The starting design is an 86-residue minibinder that lays its first helix across a helical surface of the target, a MarR-family DNA-binding transcriptional regulator from Nocardioidaceae. All structures and binding effects described here are computed, and none has been measured.

Target sequence: MGTTAVTTTTVPAPDRTSHADALPPSLVDRLSALQRRAARGAAEALAADGCTLDQWRLLRALGDGEGHTMGELSEVLALPAATLTRVTDALADAALVYRRQAGEDRRRVRVHLARVGRRRLEVLEAVVAAHEQALLADPRWRADLDELHGLSRPPGSRAQGT

Starting binder sequence: SPQEEANEELLHDAETFSSVTKVFIMHLQKAGRPPTPEERAAIRATIAQLREDKRQLEAATTAPEAQAAVREIDRLVRILEELLAL

This is the structural model for those sequences.
């Protein structure tokens, strides 16, 4: 049913004994590996429709129907400014997004999703959803996800049994 | 116009299904083995839906976008038929 109250776990004290031998699975390493596998497959699926992963992510970020500044998009997407500019330019060249500047302040330039961009995003959302469904059904992915799930649980909370 | 809106939705739905079909094909090809019986049933259902989308598009409009969508459908059906032959 509900989980127990969130525990405030103290930071483990450094261990004087070396632990450099065969290491247990690392949550950080597993998350990174799972992210790369999922992203590569999504990028591959999107590429069949002439779209990059970063382009889809930018379109998706604009899907709320609001205009966003480049600074906001850079932070939300965790993309360097140069990369974001290149992606935004490609989408604008395809008429999927447009820039609008309010007044003279260029930092107030907002990127907006065009109507054609909205329709494009709908297709790409279906593409990524189909990839994710297939990924979750893959026994190899399910095994990797189950291992990650086991690592993400606090000690002593693991269920006994199957 | 209502007719133009209906044609646009038909095209959008067909293009969306074709795009999702490409993902299905990608995963079937990556499996590295012939399709299972369940996958074969899904391939046949996908072909049937693609052919229905083609019929609807051809009946509704001759716009260049619809003709391109029909050509893509034909290509996807051929690929799916090849997968069934494995």
């Amino acid at each position: 049913m509900g989980t127990t109250a969130v525990t405030t776990t103290t930071v483990p004290a450094p261990d004087r004994t070396s632990h450099a031998d065969a290491l247990p699975p690392s949550l950080v390493d597993r998350l990174s590996a799972l992210q790369r596998r999922a992203a590569r497959g999504a990028a591959e699926a999107l590429a069949a429709d002439g779209c990059t992963l970063d382009q889809w992510r930018l379109l998706r970020a604009l899907g709320d129907g609001e205009g966003h500044t480049m600074g906001e998009l850079s932070e939300v997407l965790a993309l360097p400014a140069a990369t974001l500019t290149r992606v935004t330019d490609a989408l604008a060249d395809a008429a999927l997004v447009y820039r609008r500047q309010a007044g003279e302040d260029r930092r107030r330039v907002r990127v907006h999703l065009a109507r054609v961009g909205r329709r494009r995003l709908e297709v790409l959302e279906a593409v990524v959803a189909a990839h994710e469904q297939a990924l979750l059904a893959d026994p190899r992915w399910r095994a990797d996800l189950d291992e990650l799930h086991g690592l993400s649980r606090p000690p002593g909370s693991r269920a006994q049994g199957t | 116009s209502p007719q133009e809106e209906a044609n646009e939705e038909l095209l959008h739905d067909a293009e969306t299904f074709s795009s999702v079909t490409k993902v299905f094909i990608m995963h079937l090809q990556k499996a590295g083995r012939p399709p299972t019986p369940e996958e074969r049933a899904a391939i046949r259902a996908t072909i049937a839906q693609l052919r229905e989308d083609k019929r609807q598009l051809e009946a509704a409009t001759t716009a260049p976008e619809a003709q391109a969508a029909v050509r893509e459908i034909d290509r996807l059906v051929r690929i799916l038929e090849e997968l069934l032959a494995l």

At one end of the binder helix, Glu9 forms a salt bridge with target Arg119, while His12 rests against that arginine and hydrogen-bonds to target Glu122. In the middle, binder Ser19 and Lys22 both engage target Asp49, and binder Val20 and Val23 cover a patch made of target Ala126, Val127, Ala130 and His131. Farther along, binder Met26, His27 and Lys30 meet the target at Glu44, Ala45, His131 and Ala134. Each candidate is built from the working design, the best so far, and compared with it.

The first candidate is Glu15Ile, at a helix 1 position with no lasting target contact. Predicted binding is stronger. The isoleucine brushes target Val123, and a branched nonpolar side chain probably suits that neighbor better than a carboxylate does. The edit enters the working design.

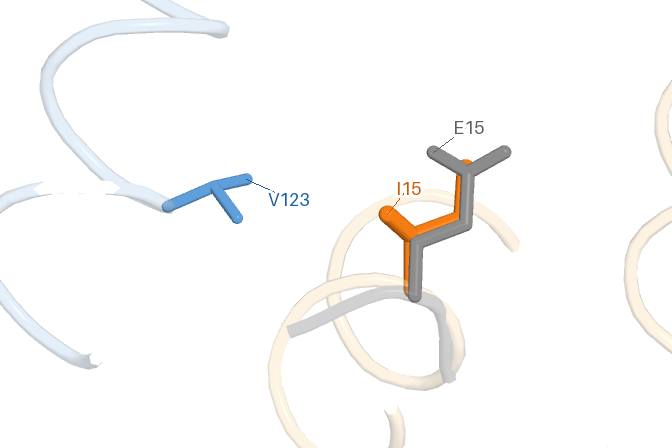
Glu15Ile beside target Val123, with the old side chain in gray, the new one in orange and the target in blue. Dashes in these pictures mark polar contacts in a single prediction; a bond that most other predictions lack is treated as absent in the text.

His12Glu/Ser19Ala/His27Met replaces the binder's hydrogen-bond partners for target Glu122, Asp49 and His131, respectively. This candidate comes out far behind in the prediction and is dropped. It cannot be placed reliably on the target, so its contacts are unknown. Removing those partners and putting an acid near Glu122 could both hurt, but the effects cannot be separated.

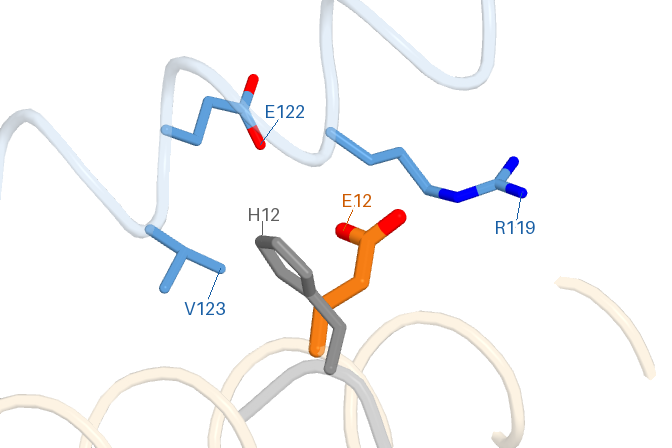
His12Glu with target Arg119, Glu122 and Val123.

In Thr16Met/Ser19Asp, the old threonine grazes target Val123 and Ala126, and the serine hydrogen-bonds to target Asp49. Predicted binding is much weaker. The binder shifts, and neither new residue holds a contact. Binder Lys22 loses target Ala48 and Asp49, and a salt bridge that the working design makes from Glu8 to target Arg115 also goes. Repulsion between the new aspartate and Asp49 is a plausible cause, though the methionine may contribute.

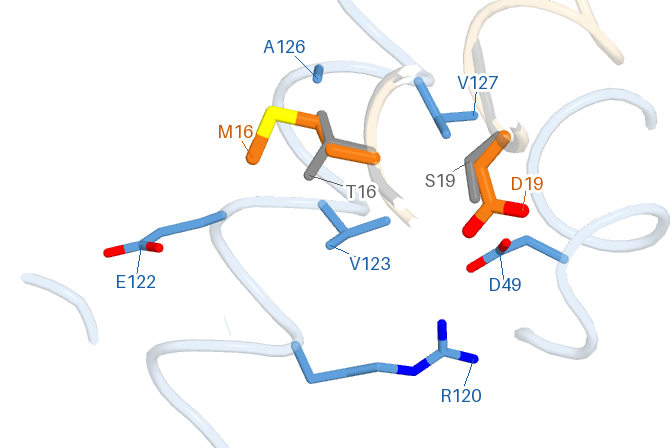
Thr16Met/Ser19Asp among target residues including Asp49, Val123 and Ala126.

Glu58Leu changes a helix 2 residue that does not engage the target. The prediction is essentially unchanged. Leucine makes no contact either, presumably because the position is too far from the interface, and the working design keeps Glu58.

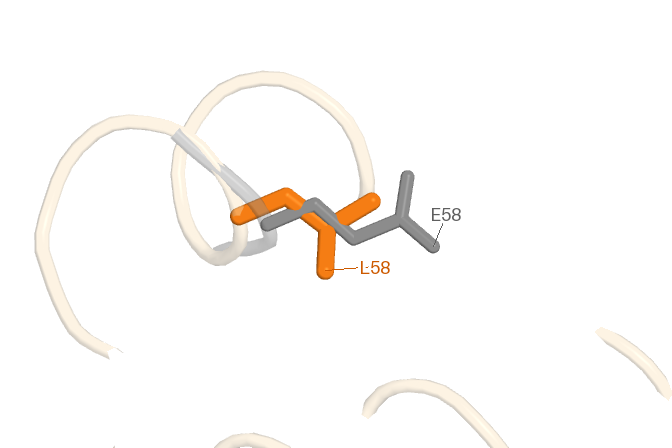
Glu58Leu, with no target residue near enough to draw.

Glu9Asp shortens the acid that pairs with target Arg119. The candidate falls far behind in the prediction, with no dependable bound arrangement. Since the charge is the same, the cause may be aspartate's shorter reach or its poorer fit in a helix.

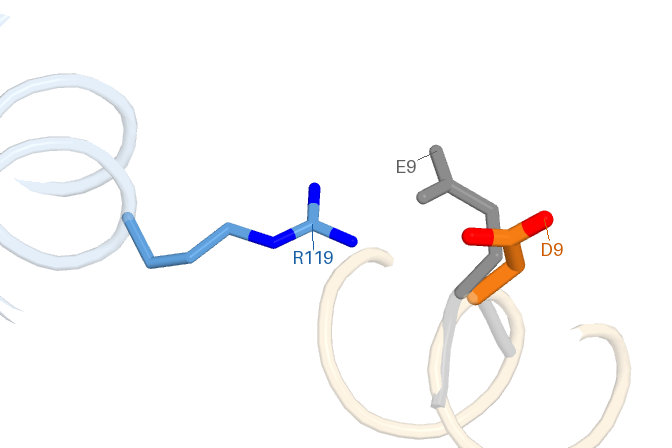
Glu9Asp overlaid on the working design's pose, next to target Arg119.

His27Asn replaces a ring that hydrogen-bonds to target His131 and lies against target Ala134. The result is much weaker predicted binding. The binder moves on the target, and the asparagine keeps only a glancing contact with Ala134. Although it can form hydrogen bonds, it seems to lack the reach and flat surface that histidine supplies here.

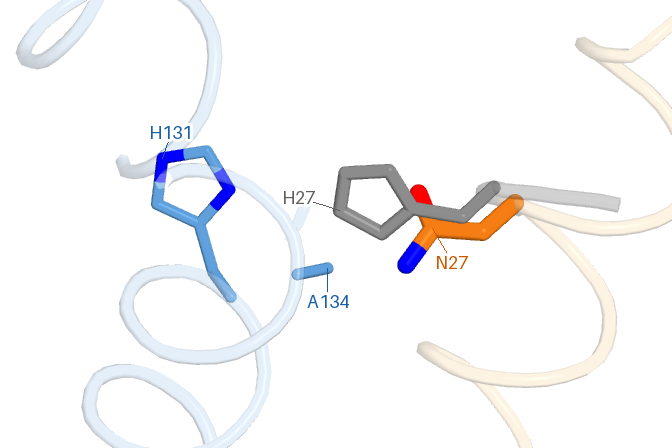
His27Asn with target His131 and Ala134.

Asp13Asn/Gln29Arg/Glu81Gln alters two positions in helix 1 and one in helix 3, none in sustained contact with the target. It comes out ahead in the prediction, and all three edits are carried forward. The new residues also stay clear of the target, so contacts do not explain the gain. The binder becomes less negative overall, which might matter, but no single edit can be credited.

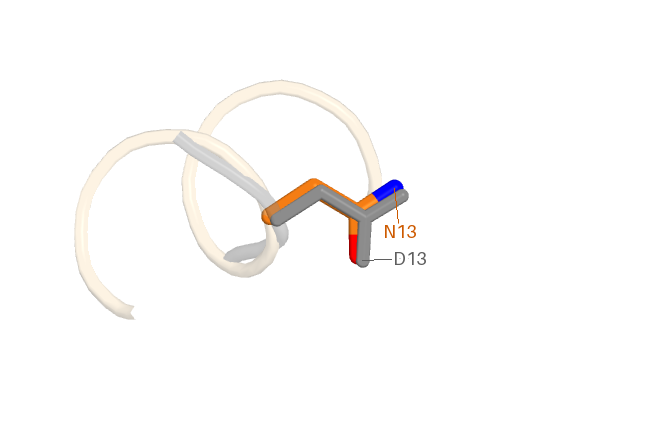
Asp13Asn, with no target residue within drawing range.

Ser19Asp on its own replaces the hydroxyl that bonds to target Asp49. Predicted binding is far weaker. The aspartate presses against target Asp49 and Val123, bringing two negative charges together. Binder Lys22 lets go of target Ala48 and Asp49, and binder Ile15 loses Val123. This edit is therefore harmful in the prediction even without Thr16Met, probably because the repulsion unsettles neighboring contacts too.

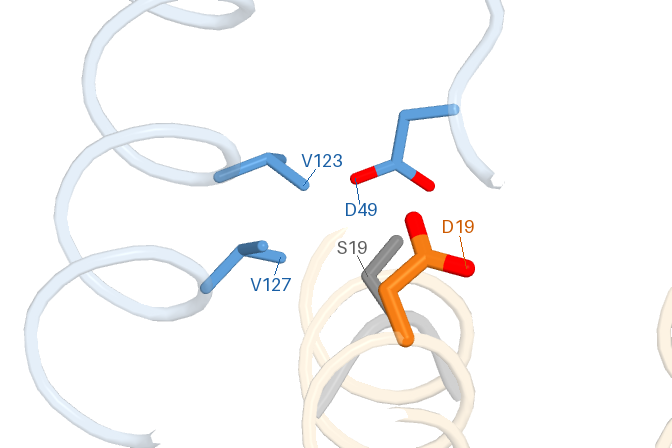
Ser19Asp with target Asp49, Val123 and Val127.

The next candidate, Phe24Gln/Glu65Pro, edits residues in helices 1 and 3 that have no steady partner on the target. Predicted binding is stronger, and both edits join the working design. Neither new residue gains a partner, so the interface offers no direct explanation. An effect on the binder's own fold is possible, from either edit or both.

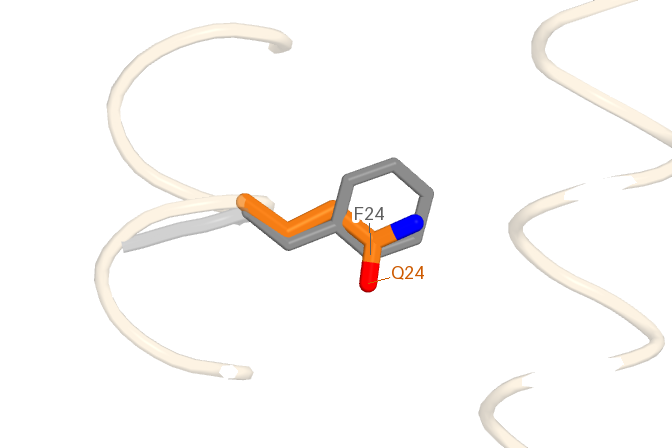
Phe24Gln, with no target residue close enough to appear.

His12Arg/Met26Ile changes the histidine that meets target Arg119 and Glu122, along with the methionine lying on target Glu44 and Ala45. The pair comes out well behind in the prediction. The new arginine puts a positive charge near Arg119, and binder Glu8 and Glu9 lose their salt bridges, while the isoleucine touches Glu44 but no longer Ala45. Charge repulsion is a likely contributor, perhaps compounded by the reduced packing.

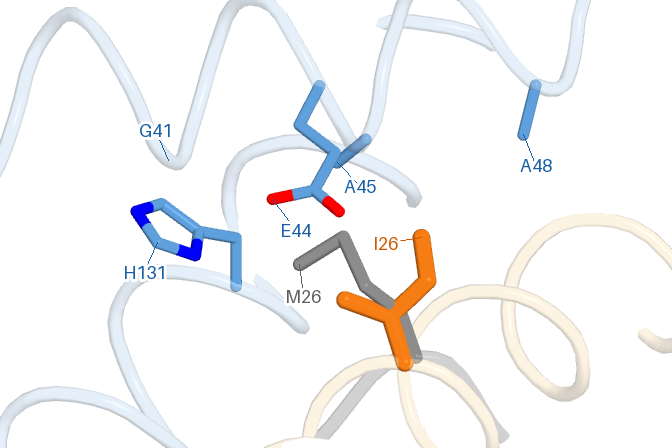
Met26Ile among target residues including Glu44, Ala45 and Ala48.

In Val23Met/His27Asn, the valine starts out nestled against target Val127, Ala130 and His131, and the histidine against target His131 and Ala134. Binding is predicted to be much weaker. Methionine trades Val127 for target Ala45, and asparagine holds no contact. Binder Thr16 settles onto target Val123, but binder Lys22 loses its bond to the target Ala48 backbone. His27Asn alone already carries a large predicted cost, so the methionine's share is unclear.

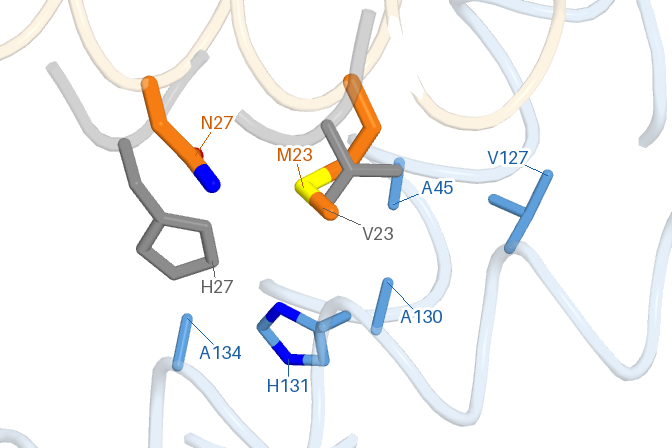
Val23Met/His27Asn with target Ala45, Val127, Ala130, His131 and Ala134.

His12Tyr/Val20Trp puts larger aromatics in place of the histidine at target Arg119 and Glu122 and the valine on target Ala126. The prediction puts it far behind and yields no trustworthy placement. Crowding may keep the helix from seating, though either edit could be responsible.

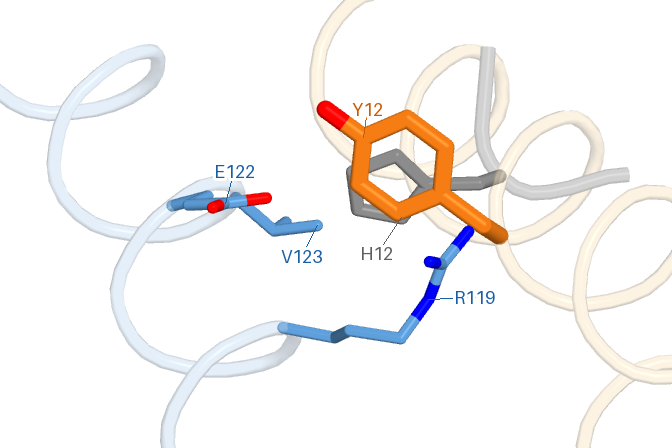
His12Tyr with target Arg119, Glu122 and Val123.

His12Phe edits only the ring that leans on target Arg119 and bonds to target Glu122. Predicted binding is weaker. Phenylalanine lies against both residues and target Val123, but it cannot make the hydrogen bond, and the bridge from binder Glu8 to target Arg115 disappears. Packing alone apparently does not replace what the polar ring provides.

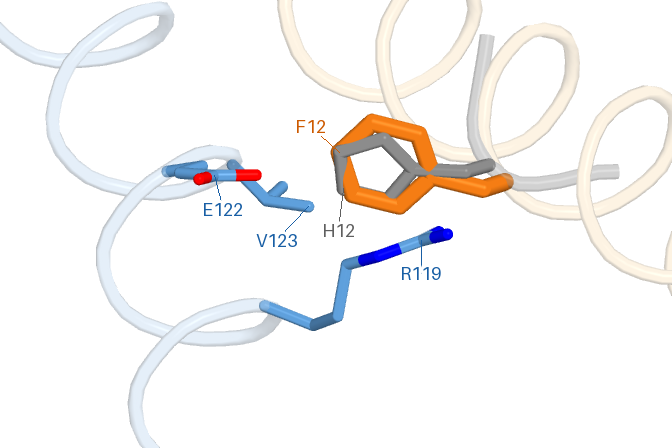
His12Phe with target Arg119, Glu122 and Val123.

Lys22Arg/Arg44Glu changes the lysine that binds target Asp49 and the target Ala48 backbone, plus a helix 2 arginine with no target partner. The candidate comes out about level in the prediction and is not adopted. Binder Arg22 keeps the salt bridge without the backbone bond, and binder Glu44 stays off the target. This suggests that positive charge is the main need at position 22, unless the two edits offset each other.

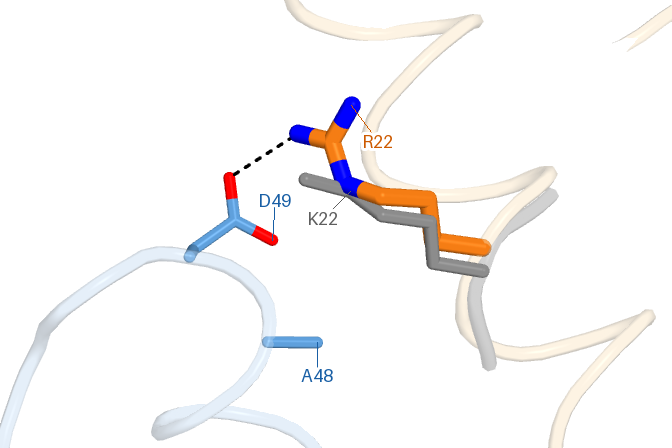
Lys22Arg with target Ala48 and Asp49.

Glu8Arg/Ser19Ala/Lys30Asp replaces the binder's polar partners for target Arg115, Asp49 and Glu44, respectively. Much weaker binding is predicted. The arginine finds no stable contact, the alanine only skims target Asp49, Val123 and Val127, and the aspartate sits near the like-charged target Glu44. Reversing charges at both ends and removing the central hydroxyl could each contribute.

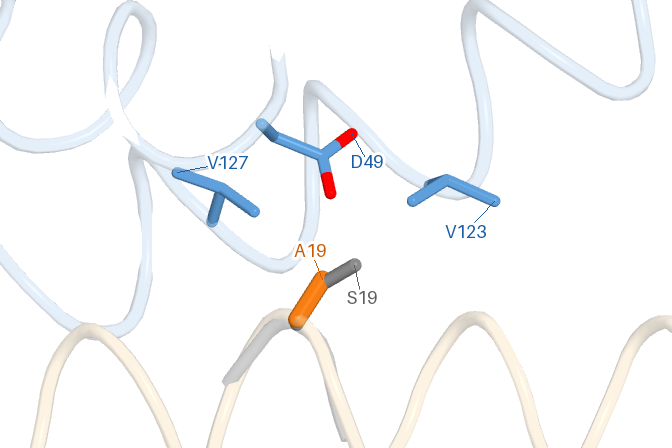
Ser19Ala with target Asp49, Val123 and Val127.

Glu9Gln swaps the acid paired with target Arg119 for a neutral amide of similar length. Predicted binding is about the same, and Glu9 stays. Glutamine makes no lasting contact, so this salt bridge appears dispensable. The large predicted loss with Glu9Asp then probably reflects something about aspartate itself, such as its low helix propensity.

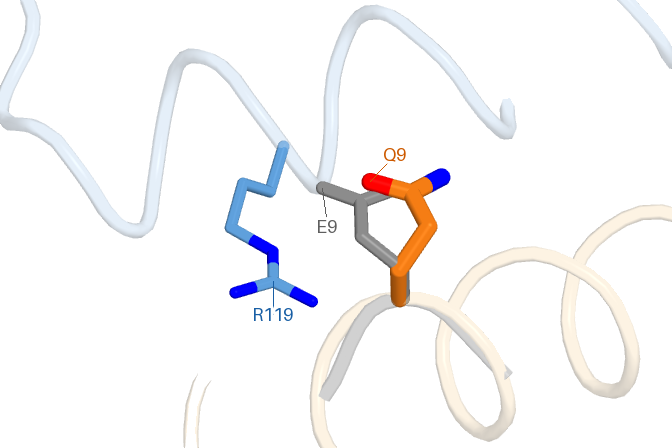
Glu9Gln beside target Arg119.

The best design overall is Asp13Asn/Glu15Ile/Phe24Gln/Gln29Arg/Glu65Pro/Glu81Gln. Its predicted binding is much stronger than that of the starting design, and its interface is modelled with confidence.

Final binder sequence: SPQEEANEELLHNAITFSSVTKVQIMHLRKAGRPPTPEERAAIRATIAQLREDKRQLEAATTAPPAQAAVREIDRLVRILQELLAL

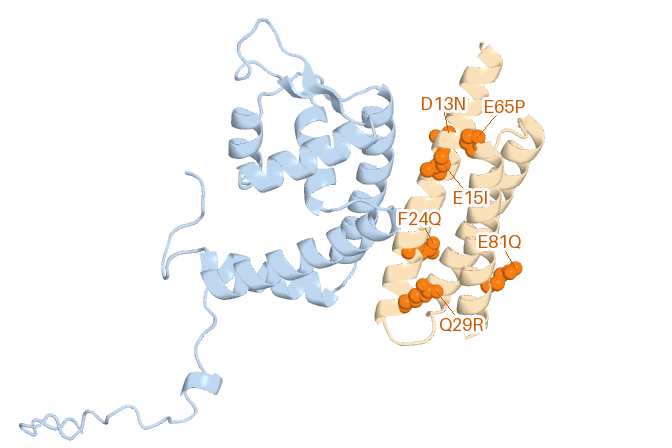
The final complex, with the target in pale blue, the binder in pale orange and side chains that differ from the start as orange spheres.

Against this target, the predictions favor one binder helix that combines modest nonpolar side chains with well-matched polar ones. Binder Ile15, Val20 and Val23 cover the target strip from Val123 to His131, and binder Met26 lies over target Glu44 and Ala45. Histidine is preferred to every replacement tried at binder positions 12 and 27, where it both packs and hydrogen-bonds. Target Asp49 is best served by serine at position 19 and a positive residue at 22. At the ends, the favored design keeps an acid at 8 for target Arg115 and a lysine at 30 for target Glu44, though neither is tested alone, while position 9 accepts glutamate or glutamine.

The predictions disfavor aspartate at 9 or 19, asparagine at 27 and phenylalanine at 12. On the less direct evidence of combined edits, they also argue against bulkier residues at 20 and 23, and against like charges facing target Arg119 or Glu44. Positions outside the contact face leave more room for change, and edits there can strengthen predicted binding while the interface residues stay in place.